Interviewer: The target is the probable nicotinate-nucleotide adenylyltransferase of Buchnera aphidicola subsp. Acyrthosiphon pisum: MKKLCAIFGGNFDPIHYGHINLAEKLAKDISIKKIILLPNNYPPHRNKTQTSISDKIKMIKLAIHNNPLFEISYLETKKNNIFYTIDTLKKIRKKISHLEPLCFIIGEDNLQTFYLWKNWREILLYSHLLIYPRKHKKQKNDELEKWIHSNTVYDCNLLHKQPCGLIFFSHAPCINISSSRIRKNYFYGKNSHSLLPSIVNNYILLKKLYYTNQ

The starting design is a 91-residue minibinder: MSEKRAKDIAEIFADMLDEEEIFKDPEKQRSIAAEFVRSGMGADGVDPEDLSEETWRSLYVLSFFAKSLGLTKEDARKIFRARKRILRARR

The predicted pose of the binder on its target:
């Protein structure tokens, strides 16, 4: 039986139960063997965060330290680089068997602007798209909508039968946890303990992350 | 806790030992490290009344995370021993 892997990209600033519990639910529902967390090194020209990529990586490692479902990838962590998902997927595909099924996980919110992604039509040459529920504003793009419709399947078992090319919409519940709310909670001295792993909370407290306006 | 898990945690904690921002209250933090040793959570052969700077910093960081990791005394000792090996290898 082929083993399905999935890529979960994000800022993870910090990682929280919105990421972890969602990924575990997707893995259970779809029989995903491995979830590769792909933190990005957000471009410095925005300069809205004080959190280093090193701190984000450490928080992820602490969060997943005893969970064999998860791995971490450093492919988008190099300082001062702009990373495009299509290029990262090409690199990941080279590292795994070309026959191994691969999903790229994105939220419905990010799907609405998928037509802005570099070479977005070609992403299905390297992976499936696994879409999870997320609050979003509908955006109209006829080409995107037709492309989504043409590639969508409704049976998650099909994701295991080929390496790439399919779009699947998960029925996982919408999880209302965001990194930005958590960062604000730390800034104002509010409790975020239930929203992320205790070990990550302790890292944030010890390093005094998010106590300045970000 | 497995030896692999203990090593992973010890590596993260070892990276913290050079961050002076963490160690801004050394008198209080050394006292916390000493109490951690007295509770039986410290390393074998560590005297709580004579802690080197490297040792008390390591124990303070470990104590700060101990509750969230659910550490038993044996788990804390595994992490502390792994820390010694990591720091020796980095010298």
């Amino acid at each position: 039986m082929k083993k399905l892997c999935a890529i979960f990209g994000g800022n993870f600033d910090p990682i929280h139960y919105g990421h972890i519990n969602l990924a575990e639910k997707l893995a259970k529902d779809i029989s995903i063997k491995k979830i590769i967390l792909l933190p990005n090194n957000y471009p410095p020209h925005r300069n809205k965060t004080q959190t280093s990529i090193s701190d984000k990586i450490k928080m992820i490692k602490l969060a997943i330290h005893n969970n064999p479902l998860f791995e971490i990838s450093y492919l988008e962590t190099k300082k001062n680089n702009i990373f495009y998902t299509i290029d990262t997927l090409k690199k990941i595909r080279k590292k795994i068997s070309h026959l191994e099924p691969l999903c790229f996980i994105i939220g419905e919110d990010n799907l609405q602007t998928f037509y802005l992604w570099k070479n977005w039509r070609e992403i299905l040459l390297y992976s499936h798209l696994l879409i999870y529920p997320r609050k979003h504003k509908k955006q109209k793009n006829d080409e995107l909508e037709k492309w989504i419709h043409s590639n969508t399947v409704y049976d998650c078992n099909l994701l295991h039968k080929q390496p790439c090319g399919l779009i699947f919409f998960s029925h996982a519940p919408c999880i209302n946890i965001s990194s930005s709310r958590i960062r604000k909670n730390y800034f104002y001295g509010k409790n975020s303990h239930s929203l992320l792993p205790s070990i990550v909370n302790n890292y944030i407290l010890l390093k005094k992350l998010y106590y300045t306006n970000q | 806790m497995s030896e692999k898990r203990a090593k992973d945690i010890a590596e993260i904690f070892a990276d913290m030992l050079d961050e002076e921002e963490i160690f801004k209250d050394p008198e209080k933090q050394r006292s916390i490290a000493a109490e951690f040793v007295r509770s039986g959570m410290g390393a074998d052969g560590v005297d709580p009344e004579d802690l080197s700077e490297e040792t008390w910093r390591s124990l303070y960081v470990l104590s700060f995370f101990a509750k969230s990791l659910g550490l038993t005394k044996e788990d804390a000792r595994k992490i502390f021993r792994a820390r010694k090996r990591i720091l020796r290898a980095r010298r």

Where do they meet?

Designer: The binder's first and third helices, with a loop, cover two stretches of the target, K58 to H65 and S198 to K207. These offer nonpolar surface, such as L62, I199 and L206, alongside lysines. All structures and effects here come from a prediction model, so real binding may differ.

Interviewer: Does swapping I to L at position 12 favour or disfavour binding?

Designer: It is predicted to disfavour it. The binder's I12, in the first helix, rests against the target's K61 and L62. With leucine, the model cannot place the binder reliably. The two residues are the same size but branch differently, so shape probably matters here.

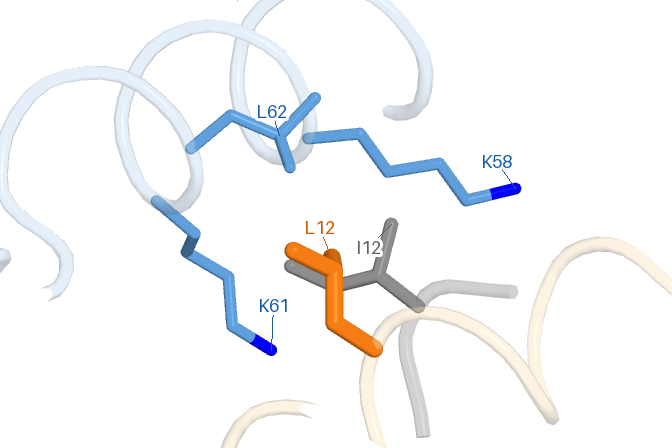
I to L at position 12 near the target's K58, K61 and L62, with the old side chain gray, the new one orange and target residues blue. Dashes in these pictures mark polar contacts in a single prediction; the text goes by what most predictions agree on, which may be fewer bonds.

Interviewer: Where does S to V at position 68 stand against the running best?

Designer: Far behind, by prediction. S68, in the third helix, lies against the target's S198 and I199 and hydrogen-bonds to its N202. The valine candidate has no dependable pose. Losing the hydroxyl and adding bulk could both contribute.

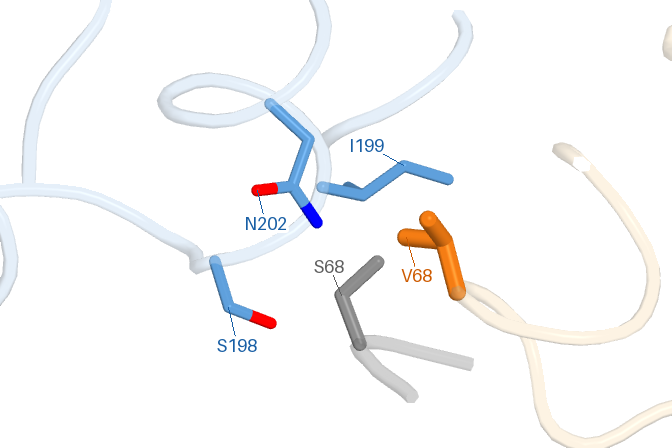
S to V at position 68, with the target's S198, I199 and N202.

Interviewer: What would you expect from R to Q at position 5?

Designer: Stronger binding, probably. In the first helix, R5 leans on the target's H65, whereas glutamine hydrogen-bonds to that residue's backbone. The shorter, neutral amide seems better suited to this spot. Q5 is carried forward.

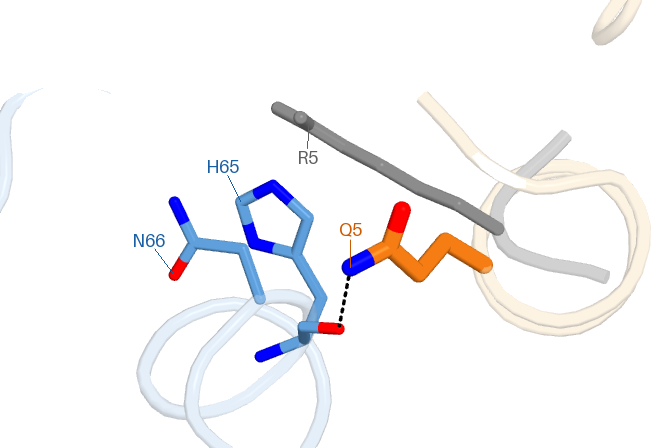
R to Q at position 5, with the target's H65 and N66.

Interviewer: How does E to L at position 19 affect binding?

Designer: The model strongly disfavours it. The binder's loop residue E19 lies along the target's K207 and forms a salt bridge with it. Leucine cannot pair with that charge, which may be why no convincing complex emerges.

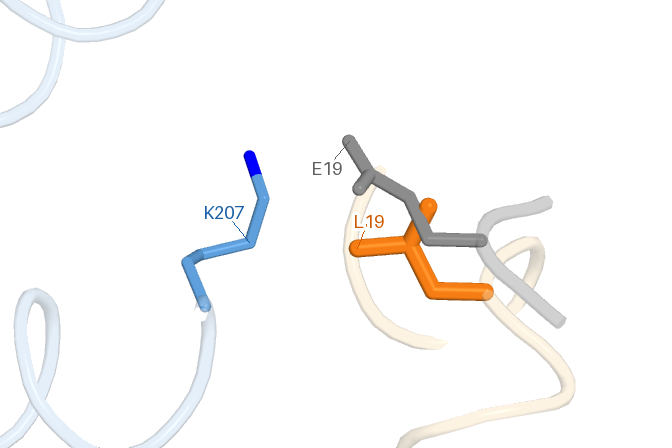
E to L at position 19, with the target's K207.

Interviewer: Where does I to P at position 12 land?

Designer: Far behind the running best in the prediction. I12 now touches the target's K58, K61 and L62, while proline leaves the docking uncertain. It changes the side chain's shape and lacks the backbone NH a helix needs, so it may disturb both packing and fold.

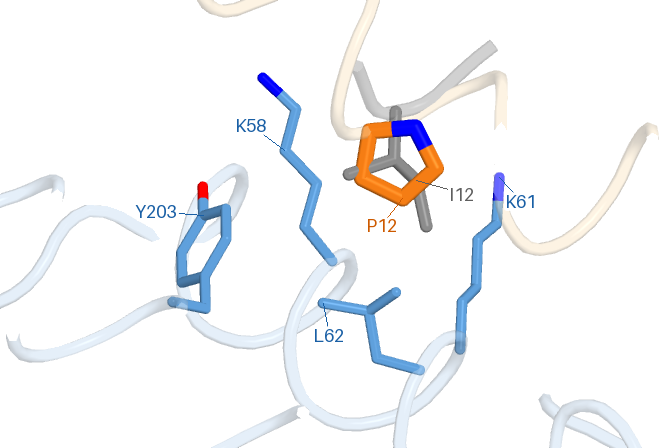
I to P at position 12, with the target's K58, K61, L62 and Y203.

Interviewer: What should we expect from F to L at position 65?

Designer: Expect much weaker binding. The binder's F65 reaches from the third helix to the target's I199, N202, Y203 and L206. No trustworthy arrangement appears with leucine, which presumably cannot cover the surface that the broad ring does.

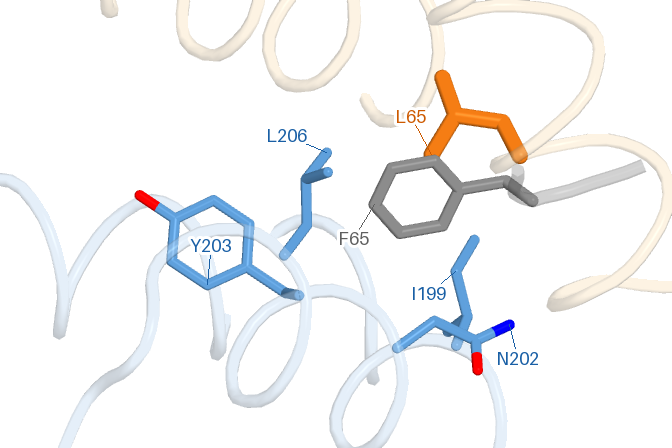
F to L at position 65, laid onto the earlier design's pose, with the target's I199, N202, Y203 and L206.

Interviewer: Does I to E at position 12 help or hinder?

Designer: It is computed to hinder binding greatly, and the binder's placement becomes unclear. The target's K58 and K61 might seem to invite an acid, but isoleucine also touches L62. I infer that this spot wants a nonpolar fit more than a complementary charge.

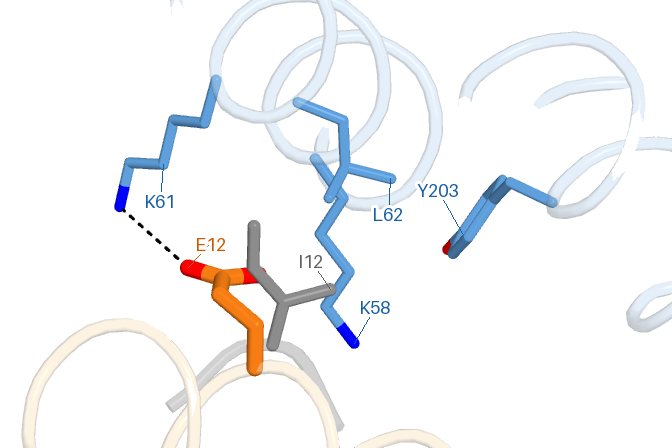
I to E at position 12, with the target's K58, K61, L62 and Y203.

Interviewer: How does F to Y at position 65 compare with the running best?

Designer: It is modelled far behind, without a reliable pose. Tyrosine keeps the ring that meets the target's I199, N202, Y203 and L206, but adds a hydroxyl that may be crowded or buried without a partner. Together with leucine, it suggests a close fit for phenylalanine.

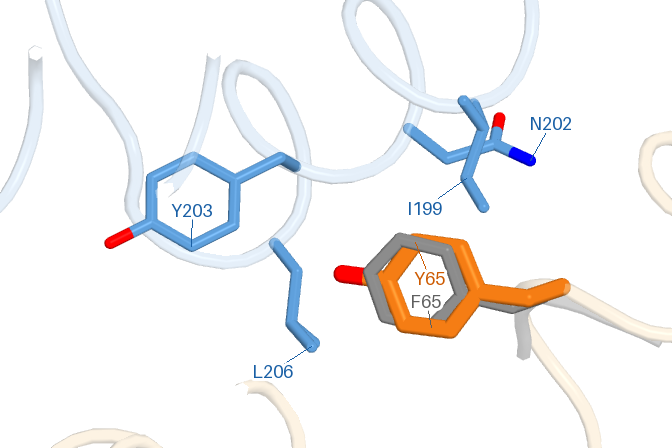
F to Y at position 65, laid onto the earlier design's pose, with the target's I199, N202, Y203 and L206.

Interviewer: What would Y to F at position 60 do?

Designer: Likely weaken binding. Either ring, on the binder's third helix, only grazes the target's L206. The swap removes a hydroxyl, but the contacts don't show why that matters.

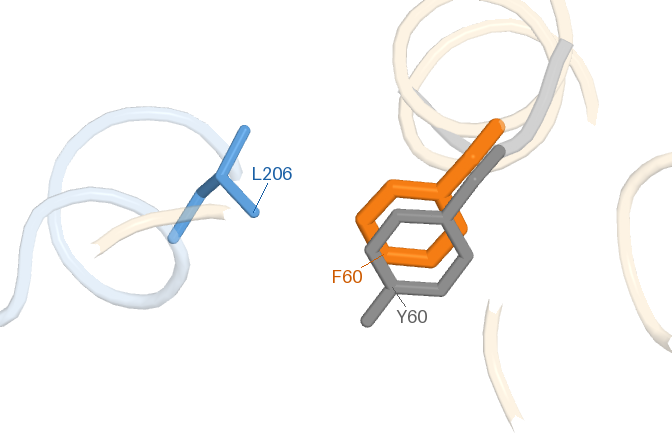
Y to F at position 60, with the target's L206.

Interviewer: Is D to T at position 18 favourable or unfavourable?

Designer: Favourable, the model says, so T18 joins Q5 in the running best. Neither residue makes lasting contact with the target. Threonine might influence the loop that holds E19, but that is a guess.

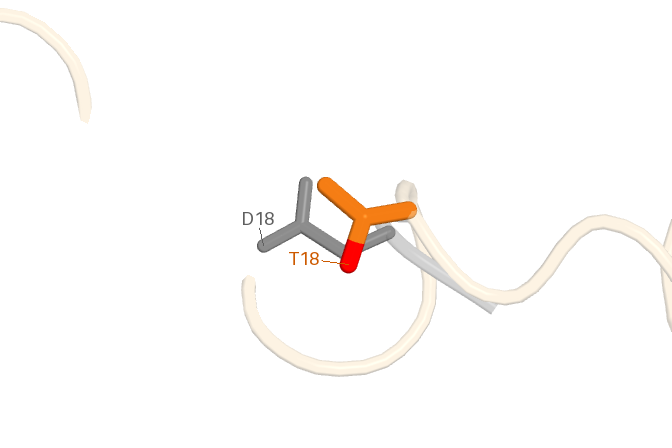
D to T at position 18, with no target residue close enough to draw.

Interviewer: Where does I to L at position 22 stand?

Designer: Behind the running best, as predicted by the model. Both side chains reach from the binder's loop to the target's L206. Since the partner is unchanged, the difference may lie in how isoleucine's branching fits or steadies the loop.

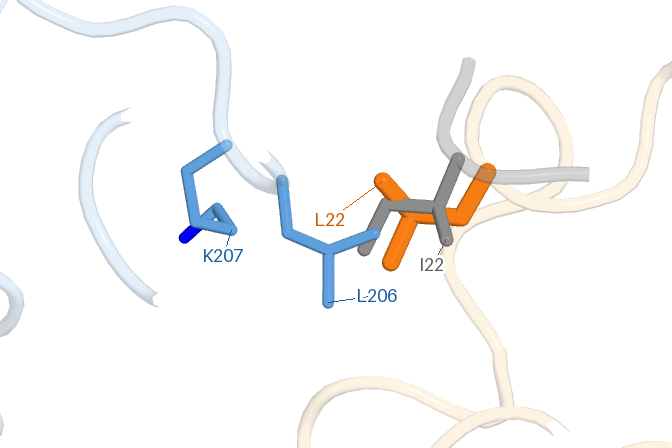
I to L at position 22, with the target's L206 and K207.

Interviewer: What do you expect from L to A at position 71?

Designer: Much weaker binding, most likely. This binder loop position follows the third helix and has no consistent target contact with either residue. Trimming leucine might remove internal packing that supports the helix, though the interface itself gives no explanation.

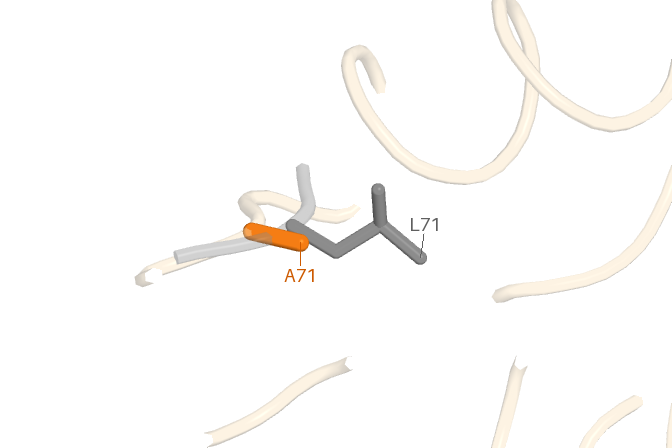
L to A at position 71, with no target residue close enough to draw.

Interviewer: Which way does E to H at position 21 push binding?

Designer: In its favour, according to the prediction. The binder's loop residue E21 just brushes the target's K208, and histidine brushes both K207 and K208. Such faint contacts hardly explain the gain, especially with an acid removed near lysines. H21 is kept.

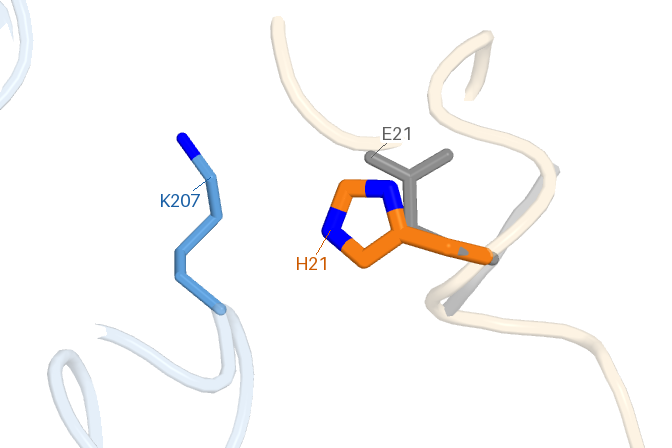
E to H at position 21, with the target's K207.

Interviewer: With H21 in place, where does I to L at position 22 stand?

Designer: The model puts it far behind the running best. Isoleucine contacts the target's L206, while leucine now contacts K207 as well. Touching more residues need not mean fitting better, and isoleucine is preferred in both backgrounds.

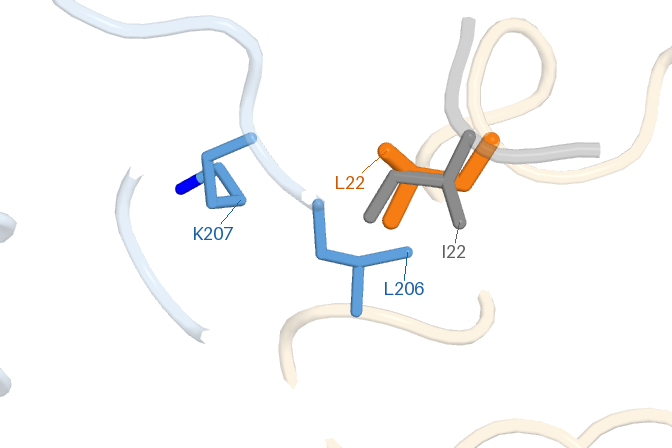
I to L at position 22, with the target's L206 and K207.

Interviewer: What would you expect of E to S at position 35?

Designer: Expect weaker binding. Neither residue, in the binder's second helix, engages the target steadily. Serine removes a charge and generally supports helices less well, so the effect could be indirect.

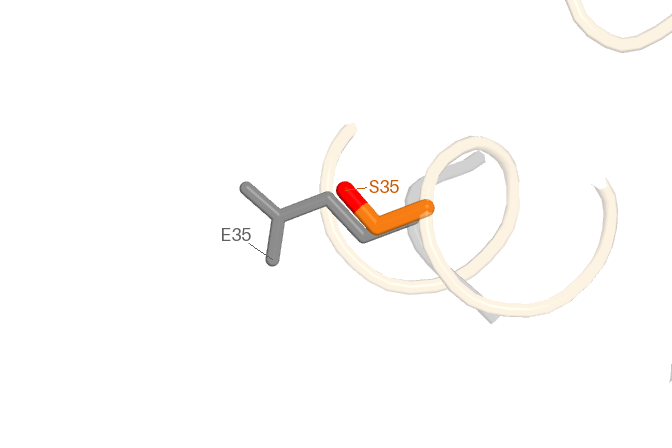
E to S at position 35, with no target residue close enough to draw.

Interviewer: Does S to A at position 58 favour or disfavour binding?

Designer: It is predicted to disfavour it heavily. The binder's S58, in the third helix, has no regular target contact, and nor does alanine. The hydroxyl may serve the binder's own fold, but the contacts leave the cause open.

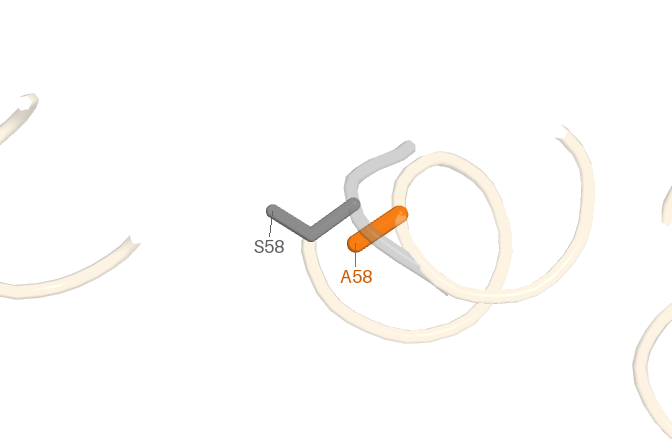
S to A at position 58, with no target residue close enough to draw.

Interviewer: Which design is best overall?

Designer: The one combining R to Q at position 5, D to T at position 18 and E to H at position 21. It is predicted to bind far better than the start, with a confidently modelled interface.

Its sequence is: MSEKQAKDIAEIFADMLTEEHIFKDPEKQRSIAAEFVRSGMGADGVDPEDLSEETWRSLYVLSFFAKSLGLTKEDARKIFRARKRILRARR

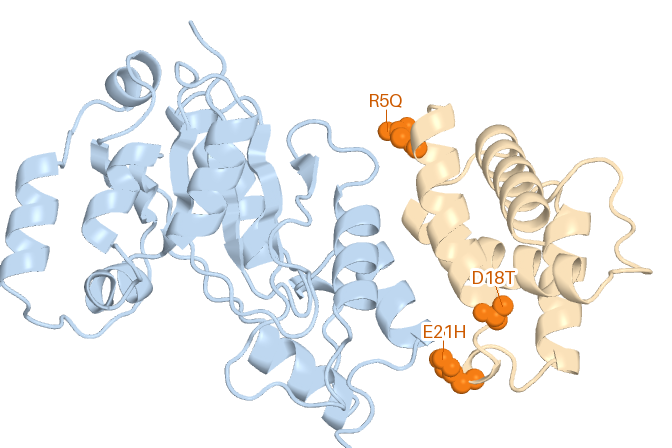
The whole final complex, with the target pale blue, the binder pale orange and side chains that differ from the start as orange spheres.

Interviewer: So what does this target want from a binder?

Designer: The predictions favour closely fitted nonpolar side chains: I12 against the target's K58, K61 and L62, F65 against its I199, N202, Y203 and L206, and I22 against its L206. The binder's I9, M16, F64 and L69 add packing, though no candidate varies them.

Around these, the predictions favour specific polar partners: Q5 for the target's H65 backbone, a small hydroxyl at position 68 for its N202, and an acid at position 19 for its K207. The binder's D15, also unvaried, pairs with the target's K58. T18 and H21 are preferred for unclear reasons.

Avoid proline or an acid at position 12, and nonpolar replacements for E19 or S68. Even similar residues, such as leucine for I12 or I22 and tyrosine for F65, are predicted to cost binding. The model also prefers keeping the binder's E35, S58, Y60 and L71, although they make little or no contact with the target.